A helical surface that mixes hydrocarbon with charge poses a two-part problem: a binder has to cover the greasy side chains while leaving the charged ones with partners or water. The target here, a GAF domain-containing protein from Bacillota, presents such a surface to an 85-residue minibinder. All structures and effects described come from a prediction model, and real binding may differ.

Target sequence: MNTLIYKQCKSLIDLEIPSISSISNLIALVYHELPHLNWVGLYLVQQDKATCTLGPFQGKVACTTIPVGKGVVGTCAQQQKMIVVDDVHSFAGHIACDSTSQSEIVVPIYNGNTLFAILDVDSDIKNRFRIEEISFFQFFADQISSLVSKENQSIYLKTEVVNP

Starting binder: MEKYEFTKEEKEEMRELLEEVNKIFDFKDIKNAATSFMDFIDELDDYYKELIKELGIDIEKGLKALEDFEDALLEVFIEMLEENQ

Predicted complex (target, then binder):
Amino acid sequence: MNTLIYKQCKSLIDLEIPSISSISNLIALVYHELPHLNWVGLYLVQQDKATCTLGPFQGKVACTTIPVGKGVVGTCAQQQKMIVVDDVHSFAGHIACDSTSQSEIVVPIYNGNTLFAILDVDSDIKNRFRIEEISFFQFFADQISSLVSKENQSIYLKTEVVNP
Amino acid sequence: MEKYEFTKEEKEEMRELLEEVNKIFDFKDIKNAATSFMDFIDELDDYYKELIKELGIDIEKGLKALEDFEDALLEVFIEMLEENQ
């Protein structure tokens, strides 16, 4: 890994536009520039703190809802710690949205002290996520955190009916 | 074209540099270390790009040397992270 991908991520940070746009570009950049990634995206933690819903992503069609405490993403949301899975078939309770995934990293993303989302990155090879990727994806999560910390979060939460 | 290969002595100097910067961030805390490292790289980038222009150094050669130096710093930073886990 080199400094170019870090600099490219920083160049996509734009506090003058809605965070969803910058986040979408960040995810697309990483999905296309790093080898052997078959899915990169966010799962958005809902206000009930029991449910994570599909946010912006790149890759194949995925699960739309993951319960907190279930699968790698749900376990990350429950424990609020990064999880690196060298072999997804060894993870008890793995939720296989895509059967080609072999390894996975999940990183919690915060808005201040509030859990905002889980970054979920899947690879089609085992042992894809070493210290270099751990460092980079923590940095990547921190960039997303900086985008959302100054913005109303309503677009990431369940839509409420607005009365005319 | 060719990536510059830094000597062991040069990498030890980079390590000493990053240890001084570690007063700002903690290598045992991956959560904040990578972002702090990239903030440091941004400051170096700005400083050296200005220096390249002031000294009239060949822009292409100067930018390539800076890229190689920053990539070597990243390699040393990753080694230091691994050692502290």
């Amino acid at each position: 890994m080199n400094t170019l991908i870090y600099k490219q991520c920083k160049s996509l940070i734009d506090l003058e536009i809605p965070s969803i746009s910058s986040i979408s570009n960040l995810i697309a950049l990483v999905y296309h520039e790093l080898p052997h990634l078959n899915w990169v995206g966010l799962y958005l933690v809902q206000q009930d703190k029991a449910t994570c819903t599909l946010g912006p992503f790149q890759g194949k069609v995925a699960c739309t809802t993951i319960p907190v405490g279930k699968g790698v993403v749900g376990t990350c949301a429950q424990q609020q710690k990064m999880i690196v899975v060298d072999d997804v078939h060894s993870f008890a309770g793995h939720i296989a949205c895509d059967s080609t995934s072999q390894s996975e990293i999940v990183v919690p993303i915060y808005n201040g002290n509030t859990l905002f989302a889980i970054l979920d990155v899947d690879s089609d090879i085992k042992n894809r996520f070493r210290i270099e990727e751990i460092s980079f994806f923590q940095f990547f999560a921190d960039q997303i955190s900086s985008l959302v910390s100054k913005e109303n979060q309503s677009i990431y939460l369940k839509t409420e009916v607005v009365n005319p | 074209m060719e990536k510059y290969e830094f000597t062991k002595e040069e990498k030890e100097e980079m390590r000493e540099l990053l240890e001084e910067v570690n007063k700002i961030f903690d290598f045992k805390d991956i959560k904040n270390a990578a972002t702090s490292f990239m903030d440091f790289i941004d400051e170096l980038d700005d400083y050296y790009k200005e220096l390249i222009k002031e000294l009239g150094i060949d822009i292409e050669k100067g930018l390539k040397a800076l890229e190689d130096f920053e990539d070597a710093l990243l390699e040393v930073f990753i080694e230091m992270l691994e050692e502290n886990q």

The binder, our first running best, meets the target with its second and third helices. They face the target's N-terminal stretch, including Y6, K7 and K10, and its helix carrying I131 through D142. Mutations always refer to the binder.

## A34L and E82V

How would A34L with E82V change the predicted interaction with the target? It would weaken it greatly. In helix 2, leucine still rests against target S135, as alanine did, and in helix 3, valine keeps glutamate's contact with target I131. Binder D42 stops packing against target K10. Leucine may be too bulky for position 34, though E82V could share the blame.

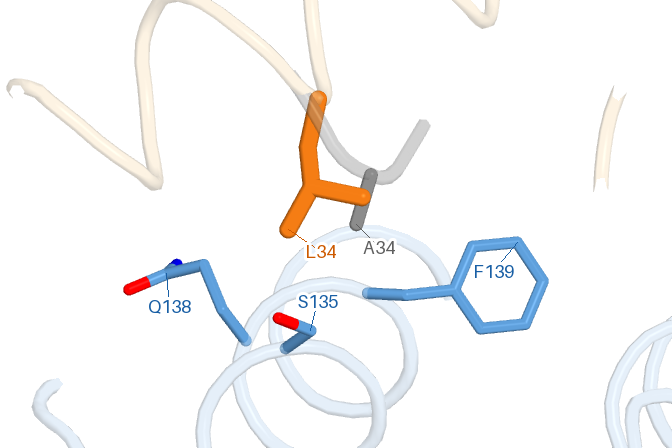
A34L beside target S135, Q138 and F139, with the old side chain gray, the new one orange and target residues blue. In every panel, a dashed line is a polar contact in that particular model; the discussion ignores those that don't recur across predictions.

## D39Y and D45E

How should the D39Y/D45E mutant rank against the running best in predicted binding? Level with it. In helix 2, the longer E45 preserves the salt bridge to target K7. Y39 gives up the bridge to target K10, and binder D42 loses its packing there. The bridge from position 39 seems dispensable, but the mutations are not kept.

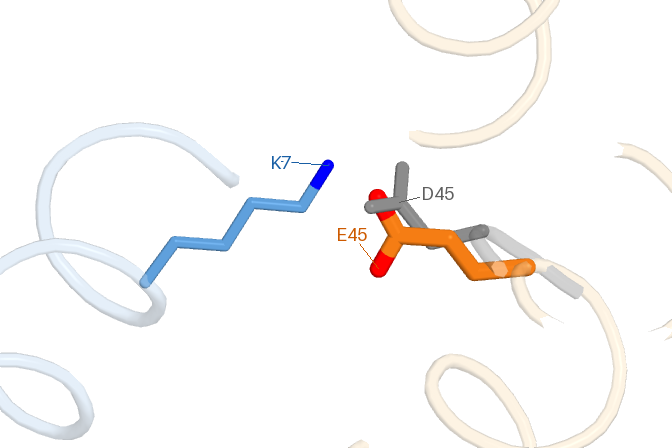
D45E with target K7.

## L51E and F77L

Is the L51E/F77L mutant predicted to be a poorer binder than the running best? No, a better one, and both mutations are kept. Position 51 in helix 2 has no stable target contact either way, while F77L in helix 3 removes a glancing touch on target S135. Elsewhere, binder A34 gains target Y6 and binder M38 gains target K7, as the D39 bridge and D42 packing with target K10 disappear. The helices may settle differently, but neither mutation can be credited alone.

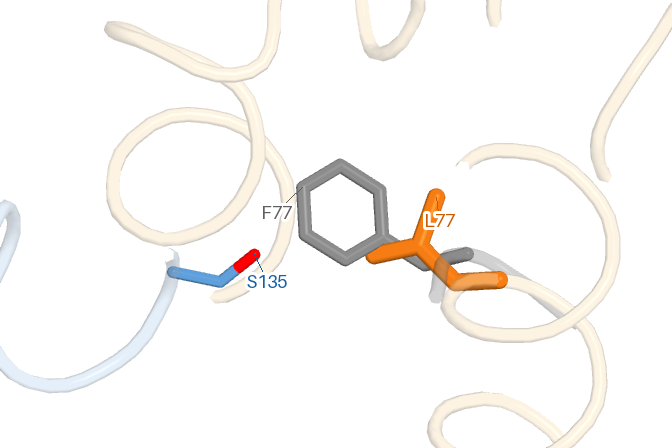
F77L near target S135.

## E70G and I78Y

A colleague expects the E70G/I78Y mutant to bind more poorly than the running best; does the prediction agree? Yes, far more poorly, and the model cannot place it reliably. In helix 3, E70 formed a salt bridge with target K7 and I78 lay against target E132. Glycine removes the charge and tends to loosen a helix, while tyrosine may crowd the interface.

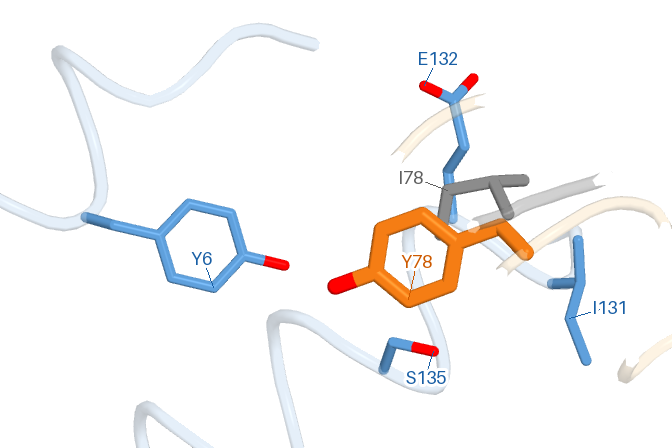
I78Y, overlaid on the earlier design's pose, with target Y6, I131, E132 and S135.

## L74E and Q85D

Is predicted binding enhanced by L74E with Q85D? No, it is sharply diminished, and the binding position becomes uncertain. L74 in helix 3 nestled against target N2, T3 and Y6, and the terminal Q85 touched target I131. Both become acids, and the likely cost is stripping water from a charge where an uncharged side chain used to fit.

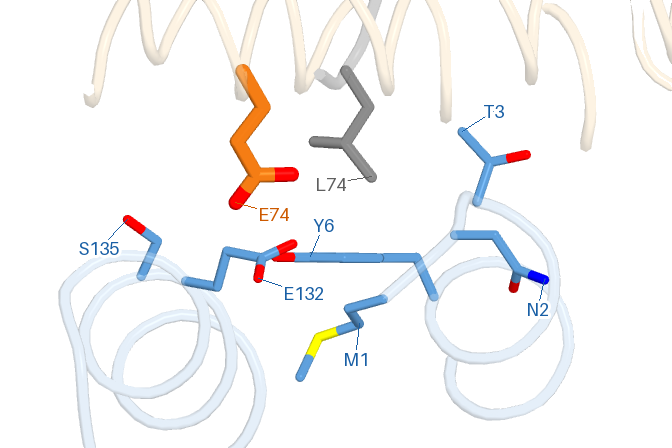
L74E, overlaid on the earlier design's pose, with target M1, N2, T3, Y6, E132 and S135.

## A34V and F37H

How would A34V with F37H change the binder's modelled engagement with the target? It weakens it severely, leaving no dependable docking. In helix 2, A34 sat against target Y6 and S135, and F37 grazed target T3. Branched valine may overfill the space, as leucine perhaps did, while polar histidine could disturb the binder's own packing.

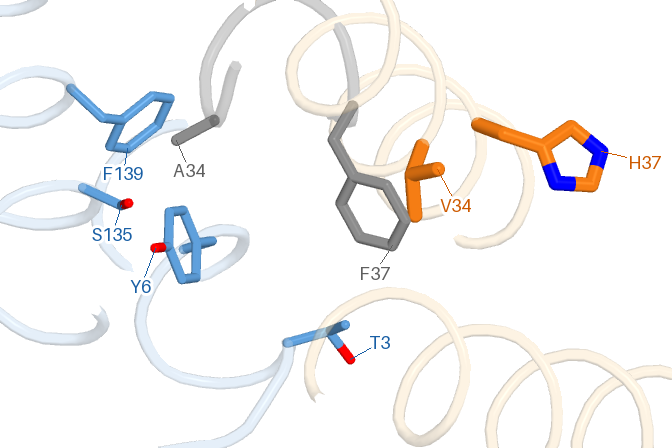
A34V and F37H, overlaid on the earlier design's pose, with target T3, Y6, S135 and F139.

## M38A, L74V and E82L

What would M38A, L74V and E82L do to the predicted interaction? They would weaken it greatly, and no trustworthy complex emerges. Binder M38 spanned target Y6, K7, K10 and F139, a reach alanine lacks. Valine shortens the side chain that met target N2, T3 and Y6, and leucine replaces the glutamate beside target I131. Lost hydrophobic packing is a plausible cause.

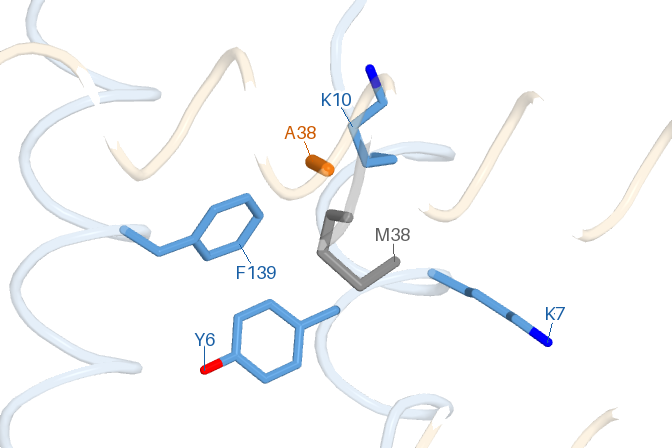
M38A with target Y6, K7, K10 and F139.

## A34E, M38F and D71T

Where should the A34E/M38F/D71T mutant rank in predicted binding? Far below the running best, with its placement unresolved. Glutamate brings bulk and charge to the spot against target Y6 and S135, and a rigid ring replaces the flexible methionine beside target F139. In helix 3, threonine replaces an aspartate that touched target N2 and hydrogen-bonded to target T3, backbone included. Any of these could spoil the fit.

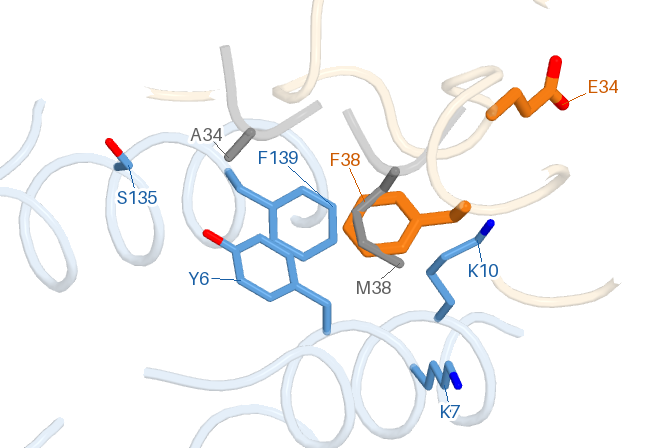
M38F and A34E with target Y6, K7, K10, S135 and F139.

## D71K and Q85R

Is the D71K/Q85R mutant a poorer binder in the model? Yes, much poorer, and it finds no convincing position. Aspartate suits the start of a target helix, where backbone NH groups need acceptors, and lysine cannot accept the hydrogen bonds D71 made with target T3. Arginine also adds charge where binder Q85 met target I131, so the causes remain entangled.

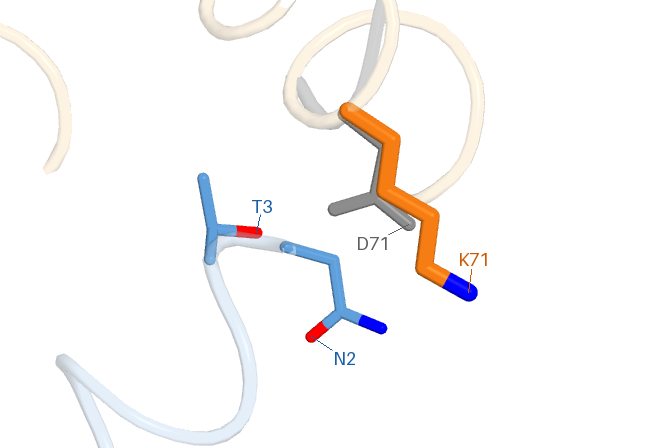
D71K with target N2 and T3.

## F25Y, I30L and A34G

Is a colleague justified in expecting weaker binding from F25Y, I30L and A34G? No, predicted binding is stronger, and this mutant becomes the running best. Position 25 in helix 1 stays off the target, and L30 in helix 2 keeps isoleucine's contacts with target I131 and I134. G34 only brushes target Y6, S135 and F139, while binder I78 gains target I131. Losing a methyl may let the helices approach more closely, which fits the setbacks with larger residues at 34, though no mutant isolates it.

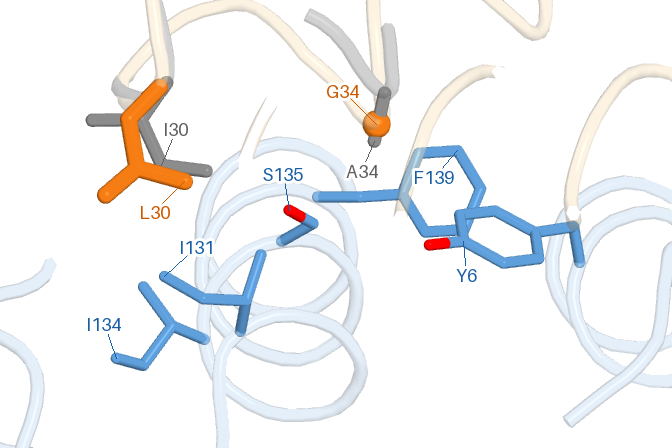
I30L and A34G with target Y6, I131, I134, S135 and F139.

## K8E and V21A

Do K8E and V21A enhance predicted binding? No, it is essentially unaltered, and the running best stays. Both lie in helix 1 without lasting target contact before or after, which probably explains why a charge reversal and a smaller side chain pass unnoticed.

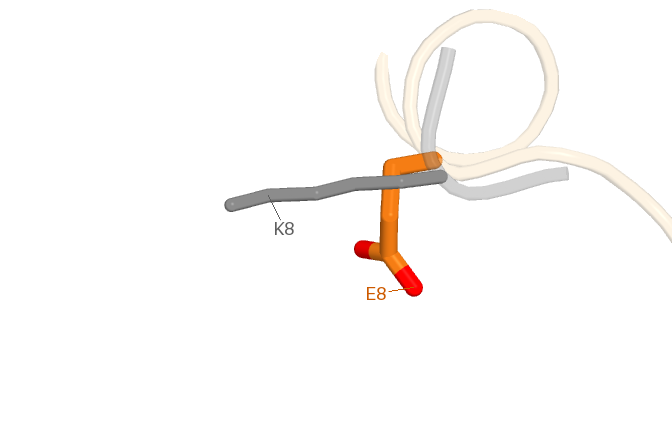
K8E, with no target residue close enough to draw.

## K8E and D26G

How would K8E with D26G affect modelled engagement? It leaves it about the same, so neither is adopted. Position 26 lies in the loop before helix 2, where glycine is often easy to accommodate. Neither position holds onto the target, before or after.

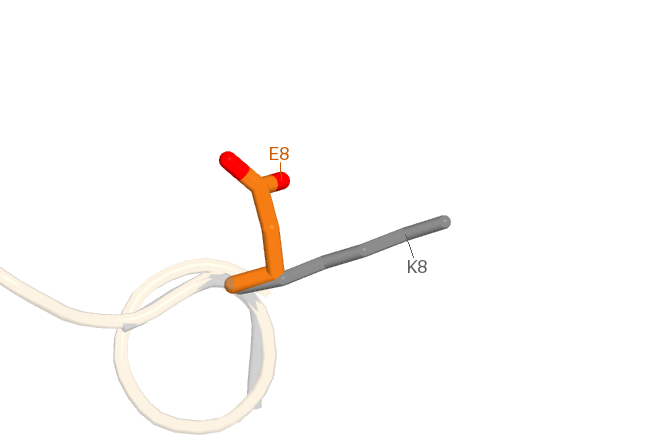
K8E, with no target residue within drawing range.

## V21A and D26G

How would V21A with D26G change the predicted interaction? It likely wouldn't, and the running best stands. Both positions remain off the interface. Binder I78 loses its contact with target I131, suggesting that this contact alone counts for little.

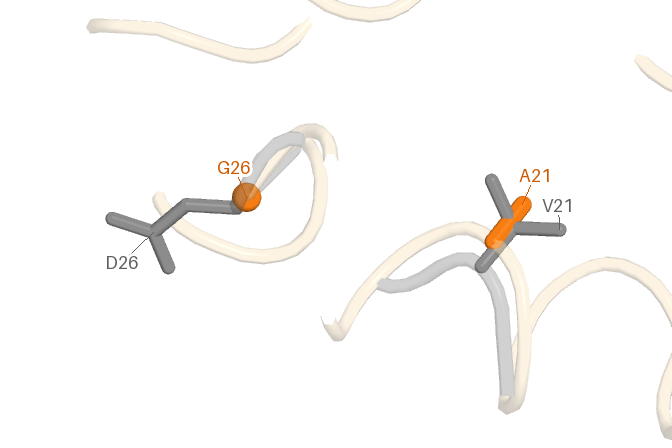
V21A and D26G, with no target residue near enough to show.

## D26G and F69Y

How should the D26G/F69Y mutant rank in predicted binding? Level with the running best, which it does not replace. F69Y adds a hydroxyl in helix 3, right beside binder E70, yet neither ring settles against the target. Nor does the loop glycine.

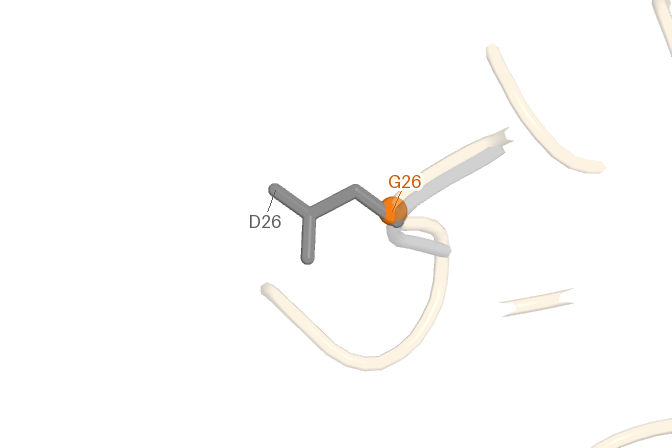
D26G, with no target residue close enough to appear.

## K11R and S36N

Is the K11R/S36N mutant a poorer binder in the prediction? No, an equivalent one, and it is set aside. Arginine preserves the charge in helix 1, and asparagine keeps position 36 in helix 2 polar. Neither site has a steady target partner in either form.

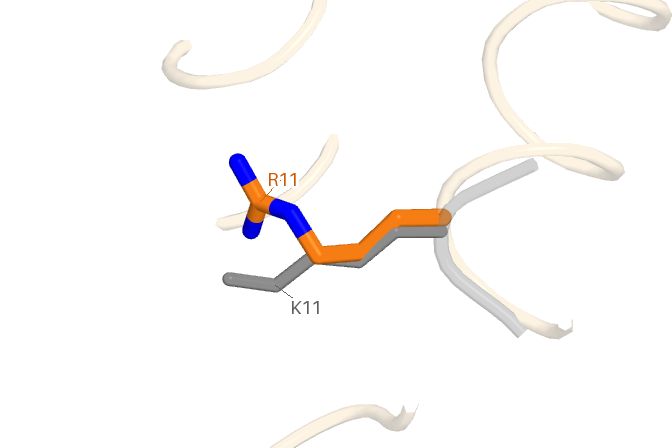
K11R, with no target residue in drawing distance.

## D26G and K28L

A colleague suspects that D26G with K28L weakens binding; does the model concur? No, it predicts stronger binding, and both mutations are carried forward. Neither loop position has a stable target contact before or after, so contacts do not explain the gain. D26G changed little with three other partners, which points to K28L or the pairing, perhaps through the shape of the loop leading into helix 2.

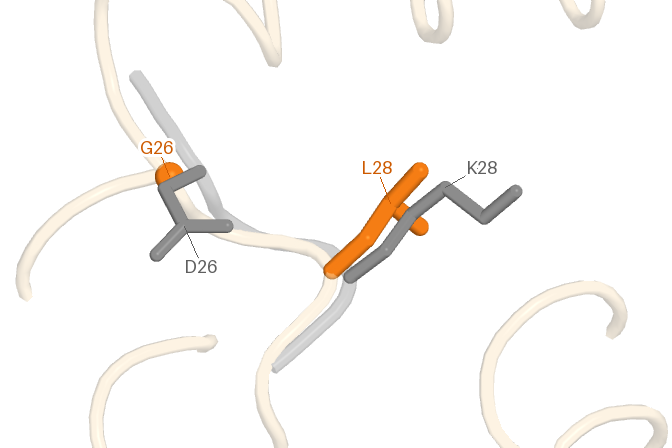
D26G and K28L, with no target residue close enough to draw.

## L30F, L81E and E82W

Is predicted binding enhanced by L30F, L81E and E82W? No, it falls steeply, and the model cannot settle on a complex. All three original residues packed against target I131, with binder L30 also reaching target I134. Two large rings and a relocated charge probably suit this aliphatic patch poorly.

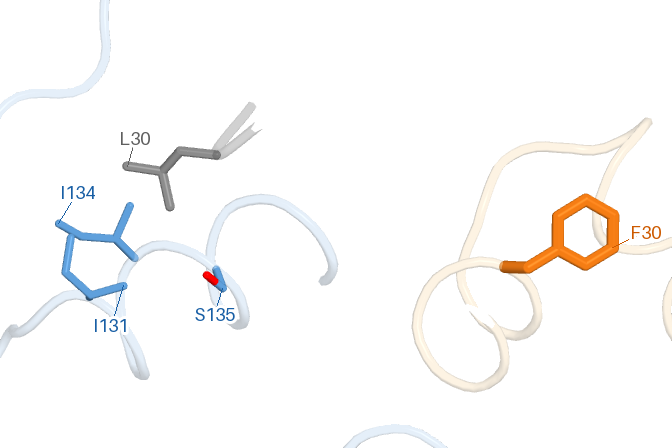
L30F, overlaid on the earlier design's pose, with target I131, I134 and S135.

## T35M, D71S and Q85L

How would T35M, D71S and Q85L change modelled engagement? They weaken it greatly. In helix 2, methionine trades threonine's hydrogen bond to target D142 for packing against D142 and F139. S71 still touches target N2 and hydrogen-bonds to T3 but loses the bond to its backbone, while L85 keeps the contact with target I131. Added hydrophobic contact apparently cannot repay the lost hydrogen bonds.

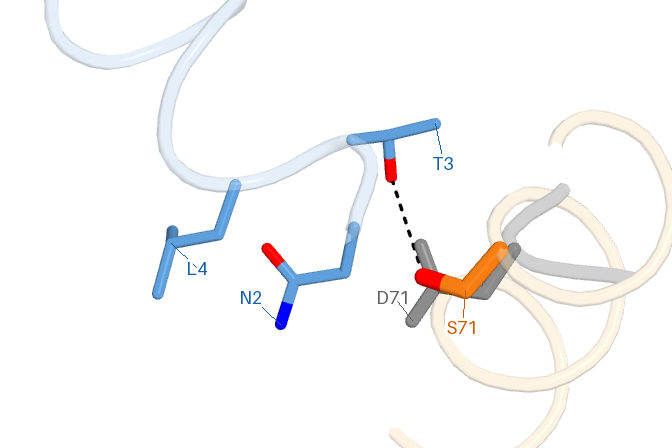
D71S with target N2, T3 and L4.

## What this target asks of a binder

The best design carries F25Y, D26G, K28L, I30L, A34G, L51E and F77L. It is predicted to bind far better than the start, with a confidently modelled interface.

Final binder: MEKYEFTKEEKEEMRELLEEVNKIYGFLDLKNAGTSFMDFIDELDDYYKEEIKELGIDIEKGLKALEDFEDALLEVLIEMLEENQ

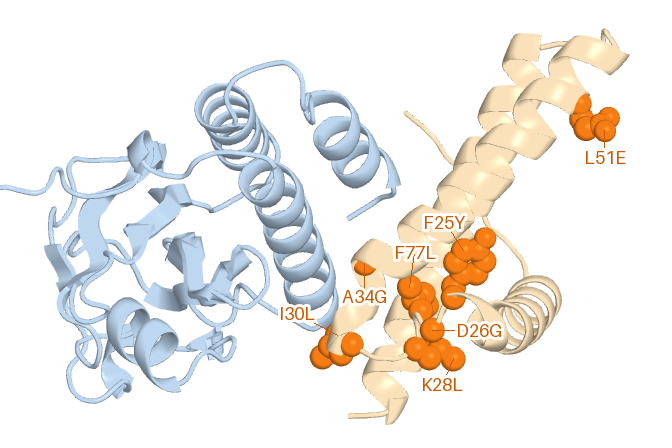
The final complex, with the target pale blue, the binder pale orange and side chains that differ from the start as orange spheres.

Because mutations came in groups, preferences at single positions are inferences. The predictions favor a nonpolar center, with binder M38 against target Y6, K7 and F139, and binder L74 against target N2 and T3. They favor minimal bulk at binder position 34, and aliphatic L30, I78 and L81 around target I131, which binder E82 and Q85 also touch.

Around that center, they favor binder D71 hydrogen-bonding to target T3 and its backbone, and binder T35 to target D142. Acids answer the target's lysines: binder D42 pairs with K10, and D45 and E70 with K7, although binder K49 leaves a like charge near K7. Glutamate appears tolerated at 45, and the acid at 39 optional.

The predictions argue against enlarging position 34, shrinking 38 or 74, placing aromatic rings at 30, 38, 78 or 82, putting acids at 74 or 81, and giving up the hydrogen bonds from 35 and 71.